Designing a helical minibinder against a Pedobacter DUF433 protein

How does a small helical protein cover a greasy surface that is part helix and part loop? The target, a DUF433 domain-containing protein from Pedobacter, poses this problem with leucines, isoleucines and aromatic rings set among charged side chains and exposed backbone. All structures and binding outcomes here come from prediction, and none has been measured.

Target sequence: MKSQESKLLERITFIPGLMGGKPTIRGNRFTVIDIMELLSSGMTHEQILEEHPILEADDIKAALVFSTKQLRDEYVSSPVFQTIQKYNFVLKFPAINLQEI

Starting binder: SSKKEKYIKIIEHMIDTLKELKPEIGDEPLKDAFNRLIEESEELLEKVKNPKEDDDSDIFMEFIIIKAIYKFAKLFVAFMESKEEEEEEE

The predicted pose of the binder on its target:
């Protein structure tokens, strides 16, 4: 059985020639970044759905889940994370693997 | 829950670390960046401790938290590079 998160991520599409291959929503001309910009501007989920009828509530959730996963993956793979781990004992900063939270 | 408590502890530790390291910064732009992240993290901590009532708000909050953790890591690296530069003044 697929997790709720896994089912949401199926809504994220990568189609050559559509929006330059950027992550899009169910094959529409609407990107994950477009949704994140709307959220960052202060719009509620309800306002976004009213303004953009092509979108569904789970599309917004999918964009959030995708963006968070991408950021966690980038951080864990980064030289920045390796540096933090090197100094973990000195800083007493917990070496938490963000992919496991 | 358990995840919320982990985020609170992480954010509190970030704030404490930033405040501890800030006096050692000679570079004013870096010190300003530390100050801004401290302010952002304190506001974030308050929101995490006093959440809004819906799950959609929780999902967006998590994105903001992870972004703050990444900003912290970048500033820490910048701090360490600043200190290595000072040690090379022989």
């Amino acid at each position: 059985m697929k997790s709720q998160e896994s089912k949401l991520l199926e809504r994220i599409t990568f189609i050559p020639g559509l929006m330059g291959g950027k992550p899009t929503i169910r094959g529409n001309r609407f990107t994950v970044i477009d949704i994140m910009e709307l959220l960052s501007s202060g719009m509620t989920h309800e306002q976004i759905l009213e303004e953009h009828p092509i979108l569904e509530a789970d599309d917004i959730k999918a964009a959030l889940v995708f963006s968070t996963k991408q950021l966690r993956d980038e951080y864990v793979s980064s030289p920045v994370f390796q540096t933090i781990q090197k100094y973990n004992f000195v800083l007493k900063f917990p070496a938490i693997n963000l992919q496991e939270i | 829950s358990s995840k919320k408590e982990k985020y609170i502890k992480i954010i509190e530790h970030m704030i404490d670390t930033l405040k501890e390291l800030k006096p050692e910064i000679g570079d004013e732009p870096l010190k300003d960046a530390f100050n801004r992240l401290i302010e952002e993290s304190e506001e974030l901590l308050e929101k995490v401790k006093n959440p809004k009532e819906d799950d959609d708000s929780d999902i967006f909050m998590e994105f903001i938290i992870i972004k703050a953790i990444y900003k912290f890591a970048k500033l820490f690296v910048a701090f360490m590079e600043s200190k290595e530069e000072e040690e090379e003044e022989e």

The binder meets the target with its first and third helices. Each trial mutates the baseline, the best binder so far, and is judged against it. Mutated residues always belong to the binder, and the residues they touch to the target.

Trial 1 is Tyr70→Ile, in the third helix, where tyrosine lies against target Leu71, Glu74 and Tyr75. The variant ranks far better and becomes the baseline. Isoleucine keeps Leu71 and Tyr75 and exchanges Glu74 for Leu98, suggesting that a compact aliphatic group fits this hydrophobic patch better than a long phenol.

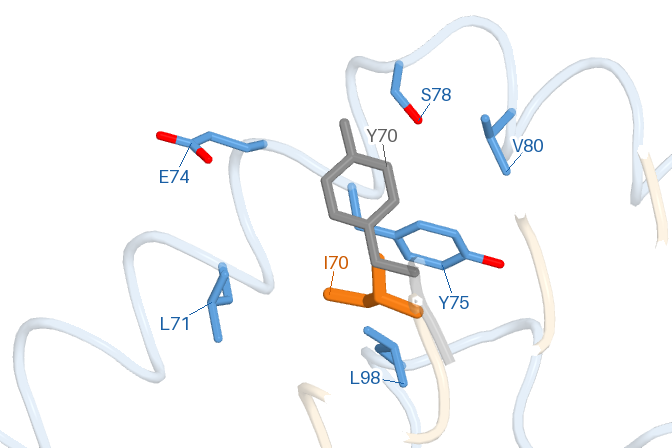
Tyr70→Ile near target Leu71, Glu74, Tyr75 and Leu98, with the old side chain gray, the new one orange and target residues blue. The close-ups each come from a single predicted structure, whose polar contacts are dashed; a bond that most other predictions lack is treated as absent in the text.

Trial 2 is Phe60→Val/Ile70→Phe/Phe72→Ile. Phe60 touches target Leu64, Ile70 sits in the patch just described, and Phe72 meets Leu91 and Phe93. The combination is predicted to be very harmful. Val60 hardly reaches the target, Phe70 loses Leu71 and Leu98 in favor of Glu74 and Val80, and Ile72 retains only Phe93. Any of these changes could contribute.

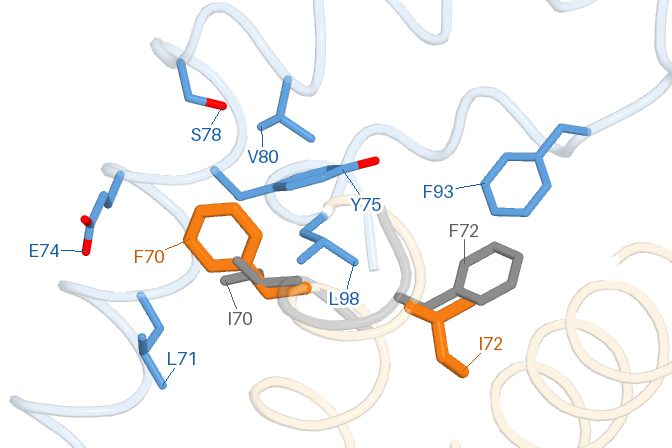
Ile70→Phe/Phe72→Ile with target Leu71, Tyr75, Phe93 and Leu98.

Trial 3, Met14→Phe, changes a first-helix residue that grazes target Phe93. It ranks far worse, and no reliable complex emerges. A rigid ring may be harder to accommodate than flexible methionine.

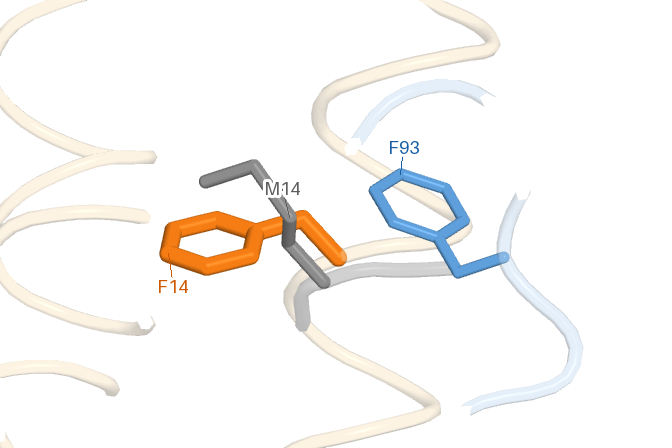
Met14→Phe beside target Phe93.

Trial 4 makes Val77→Phe in the third helix, where valine rests on target Thr83. This is expected to hurt greatly. The binder can no longer be placed with confidence, perhaps because the ring is too large to lie against that target helix.

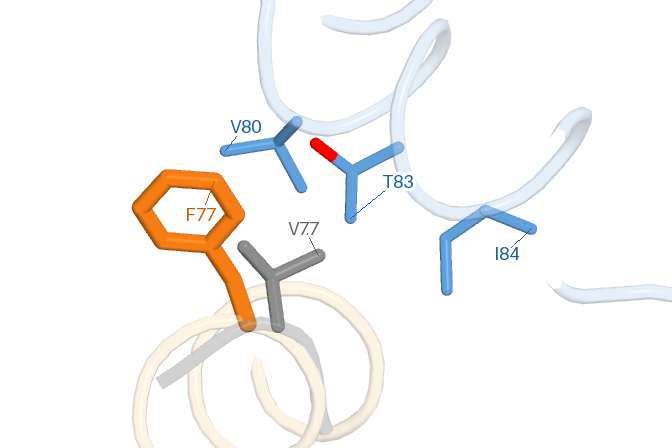
Val77→Phe with target Val80, Thr83 and Ile84.

Trial 5 is Ala73→Val, one turn earlier, where alanine touches target Tyr75. It underperforms badly in silico and leaves the binding mode uncertain. The helices probably approach too closely here for a branched side chain.

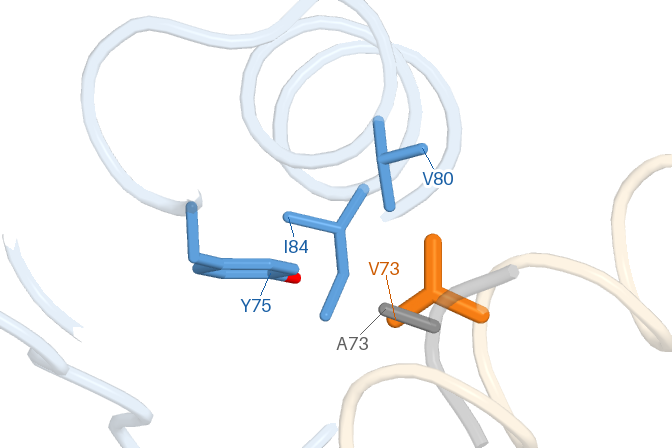
Ala73→Val among target Tyr75, Val80 and Ile84.

Trial 6, Thr17→Glu, replaces a first-helix residue at the fringe of target Leu91. It is predicted to be helpful and is carried forward. Glutamate only brushes Lys92, so its own contacts do not explain the gain. Elsewhere, target Ile101 shifts from the binder's first helix to its third, and binder Phe72 gains target Ile96.

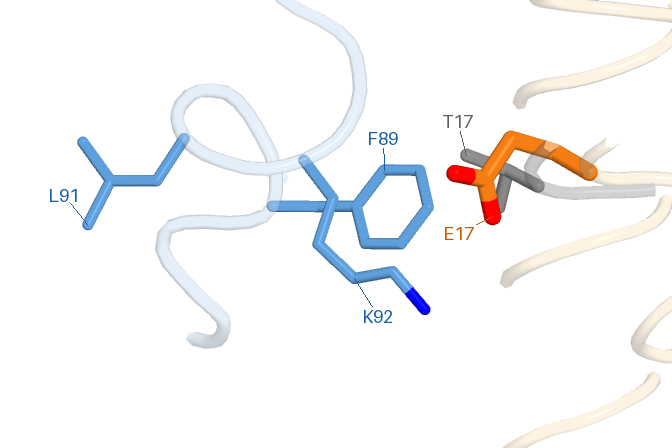
Thr17→Glu near target Phe89, Leu91 and Lys92.

Trial 7 is Ile66→Lys, at a third-helix position that meets target Arg72, Leu98 and Ile101. The design ranks far worse, with no dependable placement. A likely cause is positive charge brought among nonpolar groups and next to an arginine.

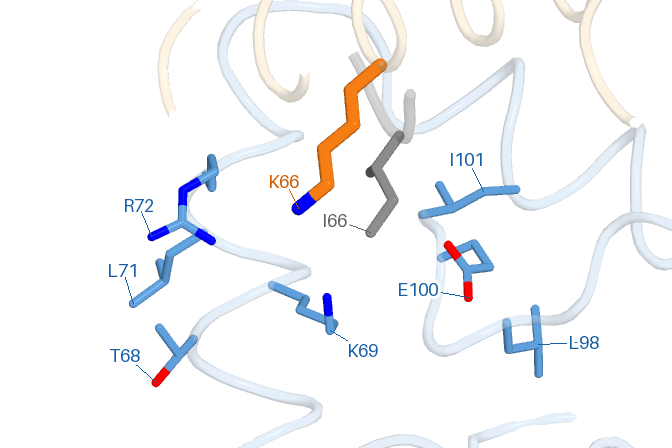
Ile66→Lys with target Arg72, Leu98 and Ile101.

Trial 8 combines His13→Glu/Glu17→Lys/Phe60→Leu. His13 touches target Phe93 and hydrogen-bonds to the backbone of Lys92, Glu17 skirts Lys92, and Phe60 contacts Leu39 and Leu64. The set outperforms the baseline in silico, and all three mutations are kept. Glu13 stays on Phe93 without the hydrogen bond, Leu60 retains Leu64, and Lys17 donates a hydrogen bond to the backbone of Leu91. That new bond may help, although its effect is not isolated.

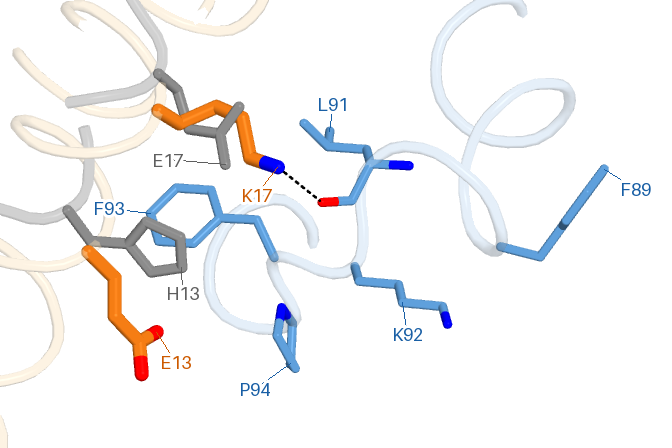
His13→Glu/Glu17→Lys beside target Leu91, Lys92 and Phe93.

Trial 9, Leu60→Phe, restores the ring facing target Leu64. It is predicted to be harmless but no improvement, so leucine stays. Phenylalanine makes the same contact, which suggests that the preceding gain comes from position 13, position 17 or both.

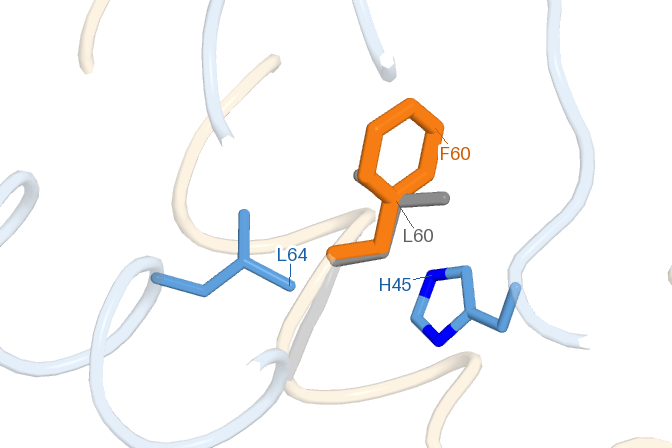
Leu60→Phe with target His45 and Leu64.

Trial 10 is Lys17→Glu/Asp56→Ile/Ile69→Tyr. Lys17 bonds to the backbone of target Leu91, Asp56 forms a salt bridge with Lys61, and Ile69 nestles against Ala95, Ile96 and Leu98. Together they are expected to hurt severely, and no trustworthy complex results. Losing the two polar links and adding bulk at position 69 are all plausible costs.

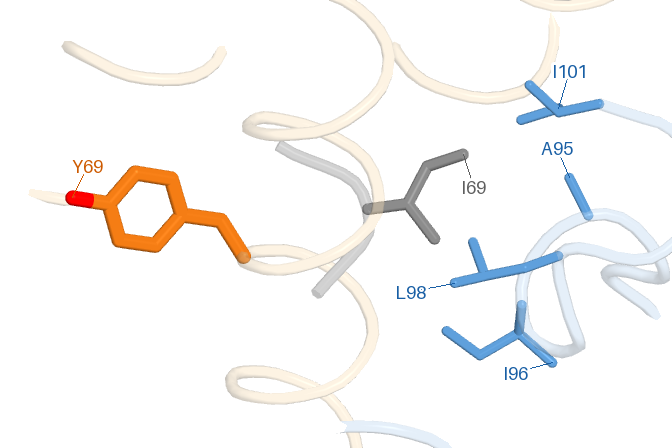
Ile69→Tyr, with the variant laid onto the earlier design's pose, near target Ala95, Ile96 and Leu98.

Trial 11 takes Phe72→Ile alone, replacing a ring that spans target Leu91, Phe93 and Ile96. It ranks worse. Isoleucine reaches only Phe93, so the breadth of the ring seems necessary to bridge this cluster.

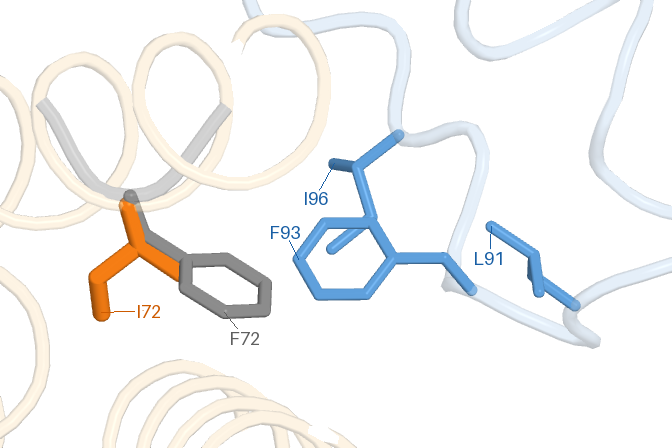
Phe72→Ile among target Leu91, Phe93 and Ile96.

Trial 12 is Leu60→Lys/Ile70→Lys/Lys74→Phe. Leu60 covers target Leu64, Ile70 meets Leu71, Tyr75 and Leu98, and Lys74 leans on Val80. The variant underperforms heavily in silico, without a well-defined binding mode. Burying lysines in hydrophobic patches is probably costly, though the new ring may share the blame.

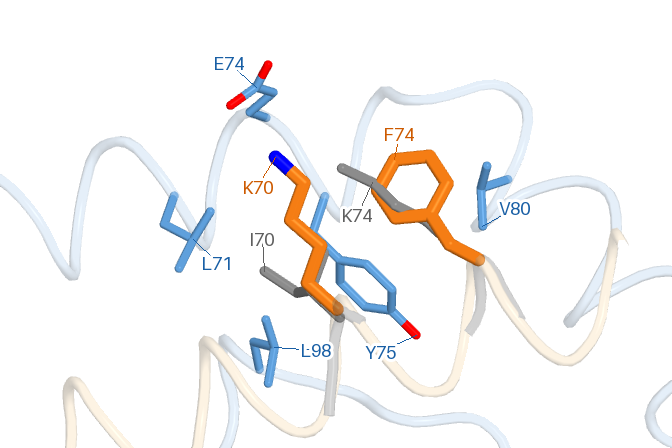
Ile70→Lys/Lys74→Phe with target Leu71, Tyr75, Val80 and Leu98.

Trial 13 makes Ile69→Tyr by itself, opposite target Ala95, Ile96 and Leu98. The mutation is predicted to be harmful. Tyrosine loses Ala95 but adds Tyr75 and Phe93, along with hydrogen bonds to the backbone of Pro94 and Ile96. These richer contacts do not explain the decline; accommodating the ring may disturb the fit of this target segment.

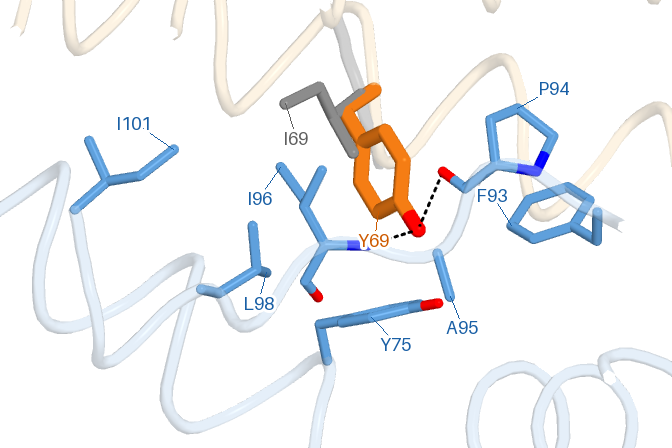
Ile69→Tyr with target Tyr75, Phe93, Pro94, Ile96 and Leu98.

Trial 14 repeats Met14→Phe on the present baseline, where methionine now rests against target Phe93. It ranks worse. The ring also meets Phe93, while binder Ile10 loses target Ala95, again hinting that the stiffer side chain unsettles its surroundings.

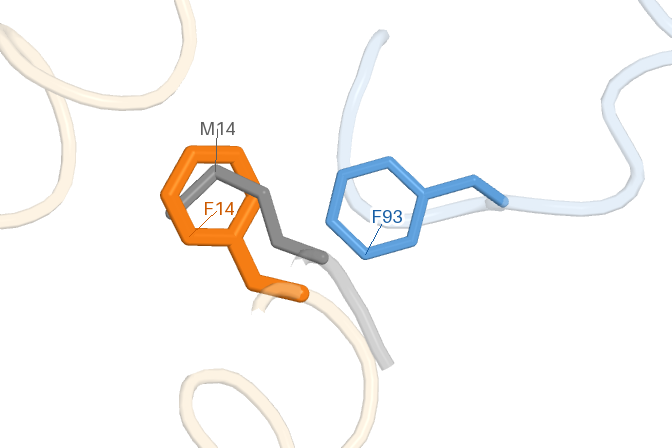
Met14→Phe next to target Phe93.

Trial 15 is Lys6→Arg/Lys17→Arg/Ala73→Val. The lysines hydrogen-bond to the target backbone at Glu100 and Leu91 respectively, and Ala73 now touches Tyr75, Ile84 and Ile96. The set is predicted to be strongly harmful. Arg17 preserves its bond, Arg6 loses its own, and Val73 gives up Ile96. Valine is a reasonable suspect, since it also ranks far worse alone on an earlier baseline.

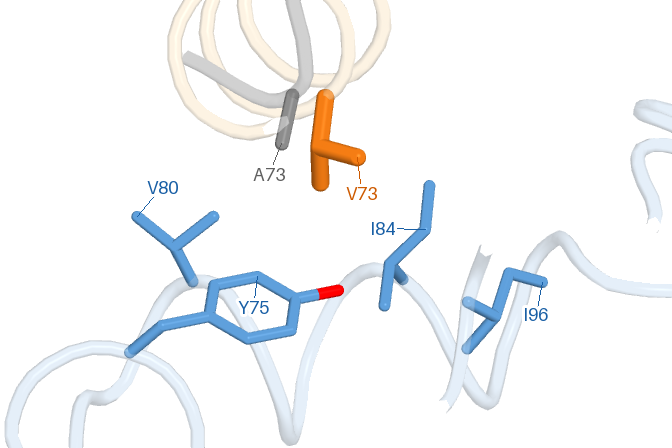
Ala73→Val with target Tyr75, Ile84 and Ile96.

Trial 16, Lys67→Arg, alters a third-helix residue lying along target Leu71. It ranks about the same, and lysine is retained. Arginine keeps the contact, presumably because both offer a nonpolar stalk with a positive tip.

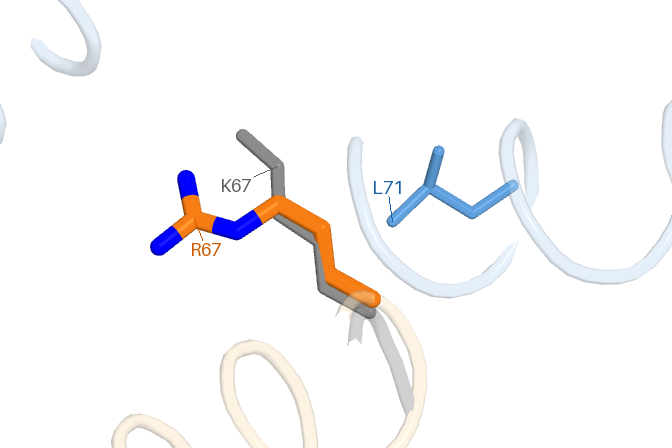
Lys67→Arg beside target Leu71.

Trial 17 is Lys6→Arg/Glu13→Asp/Val77→Ser. Lys6 bonds to the backbone of target Glu100, Glu13 touches Phe93, and Val77 contacts Thr83 and Ile84. This variant ranks far worse. Arg6 again lacks the bond, Asp13 moves to Pro94, and Ser77 keeps only Thr83. Thinner hydrophobic coverage and the missing bond could both matter.

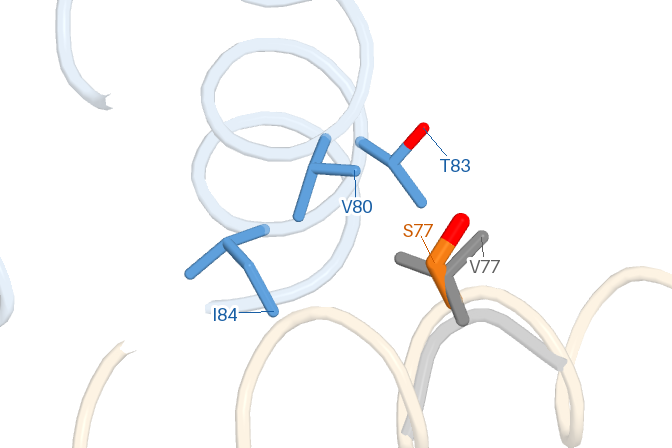
Val77→Ser near target Val80, Thr83 and Ile84.

Trial 18, Ile69→Leu, changes the side chain held by target Ala95, Ile96 and Leu98. It is expected to hurt greatly, and the binder's position becomes uncertain. Leucine matches isoleucine in size, so this result and the tyrosine result together suggest that the site prefers isoleucine's particular branching.

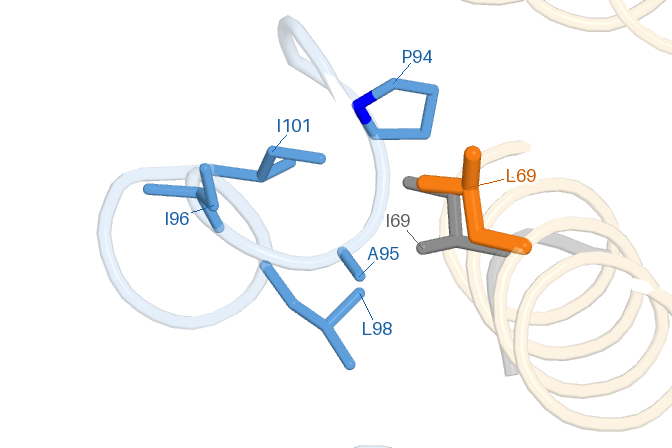
Ile69→Leu among target Ala95, Ile96 and Leu98.

Trial 19 is Asp56→Met/Phe76→Tyr/Val77→Ile. Asp56 pairs with target Lys61, Phe76 lies among Ile84, Tyr87 and Leu91, and Val77 meets Thr83 and Ile84. The combination underperforms by a wide margin in silico and gives no convincing complex. A lost salt bridge, a buried hydroxyl or crowding at position 77 could each be responsible.

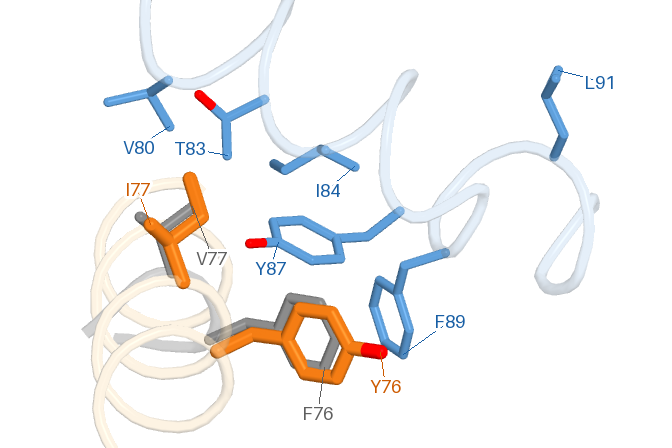
Phe76→Tyr/Val77→Ile with target Thr83, Ile84, Tyr87 and Leu91.

The best design is the baseline from trial 8, which carries His13→Glu/Thr17→Lys/Phe60→Leu/Tyr70→Ile relative to the start. It ranks far better than the starting binder, and its interface is predicted with confidence.

Final binder: SSKKEKYIKIIEEMIDKLKELKPEIGDEPLKDAFNRLIEESEELLEKVKNPKEDDDSDILMEFIIIKAIIKFAKLFVAFMESKEEEEEEE

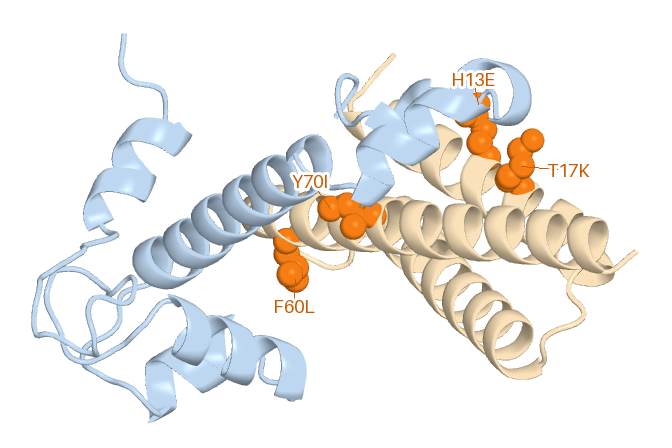
The whole final complex, with the target pale blue, the binder pale orange and side chains that differ from the start as orange spheres.

The predictions favor a closely fitted hydrophobic face on the binder's third helix. Ile59, Phe63 and either leucine or phenylalanine at 60 cover the region around target Leu64. Isoleucines at 66, 69 and 70 gather around target Leu98, the rings of Phe72 and Phe76 flank target Leu91, and small residues, Ala73 and Val77, lie against target Ile84. The roles of Ile59 and Phe63 rest on modelled contacts alone, and Phe76 is never varied by itself.

Around that face, the favored design keeps Met14 against target Phe93, uses Lys6 and Lys17 to hydrogen-bond to the target backbone, and pairs Asp56 and Glu62 with target Lys61 and Arg72, although none of these polar links is tested singly. Position 67 accepts lysine or arginine. The predictions argue against charge within the hydrophobic face, aromatic rings at 14, 69, 70 or 77, extra bulk at 73 and loss of the ring at 72. Shape appears to matter as much as hydrophobicity, since even leucine in place of Ile69 is predicted to be very harmful.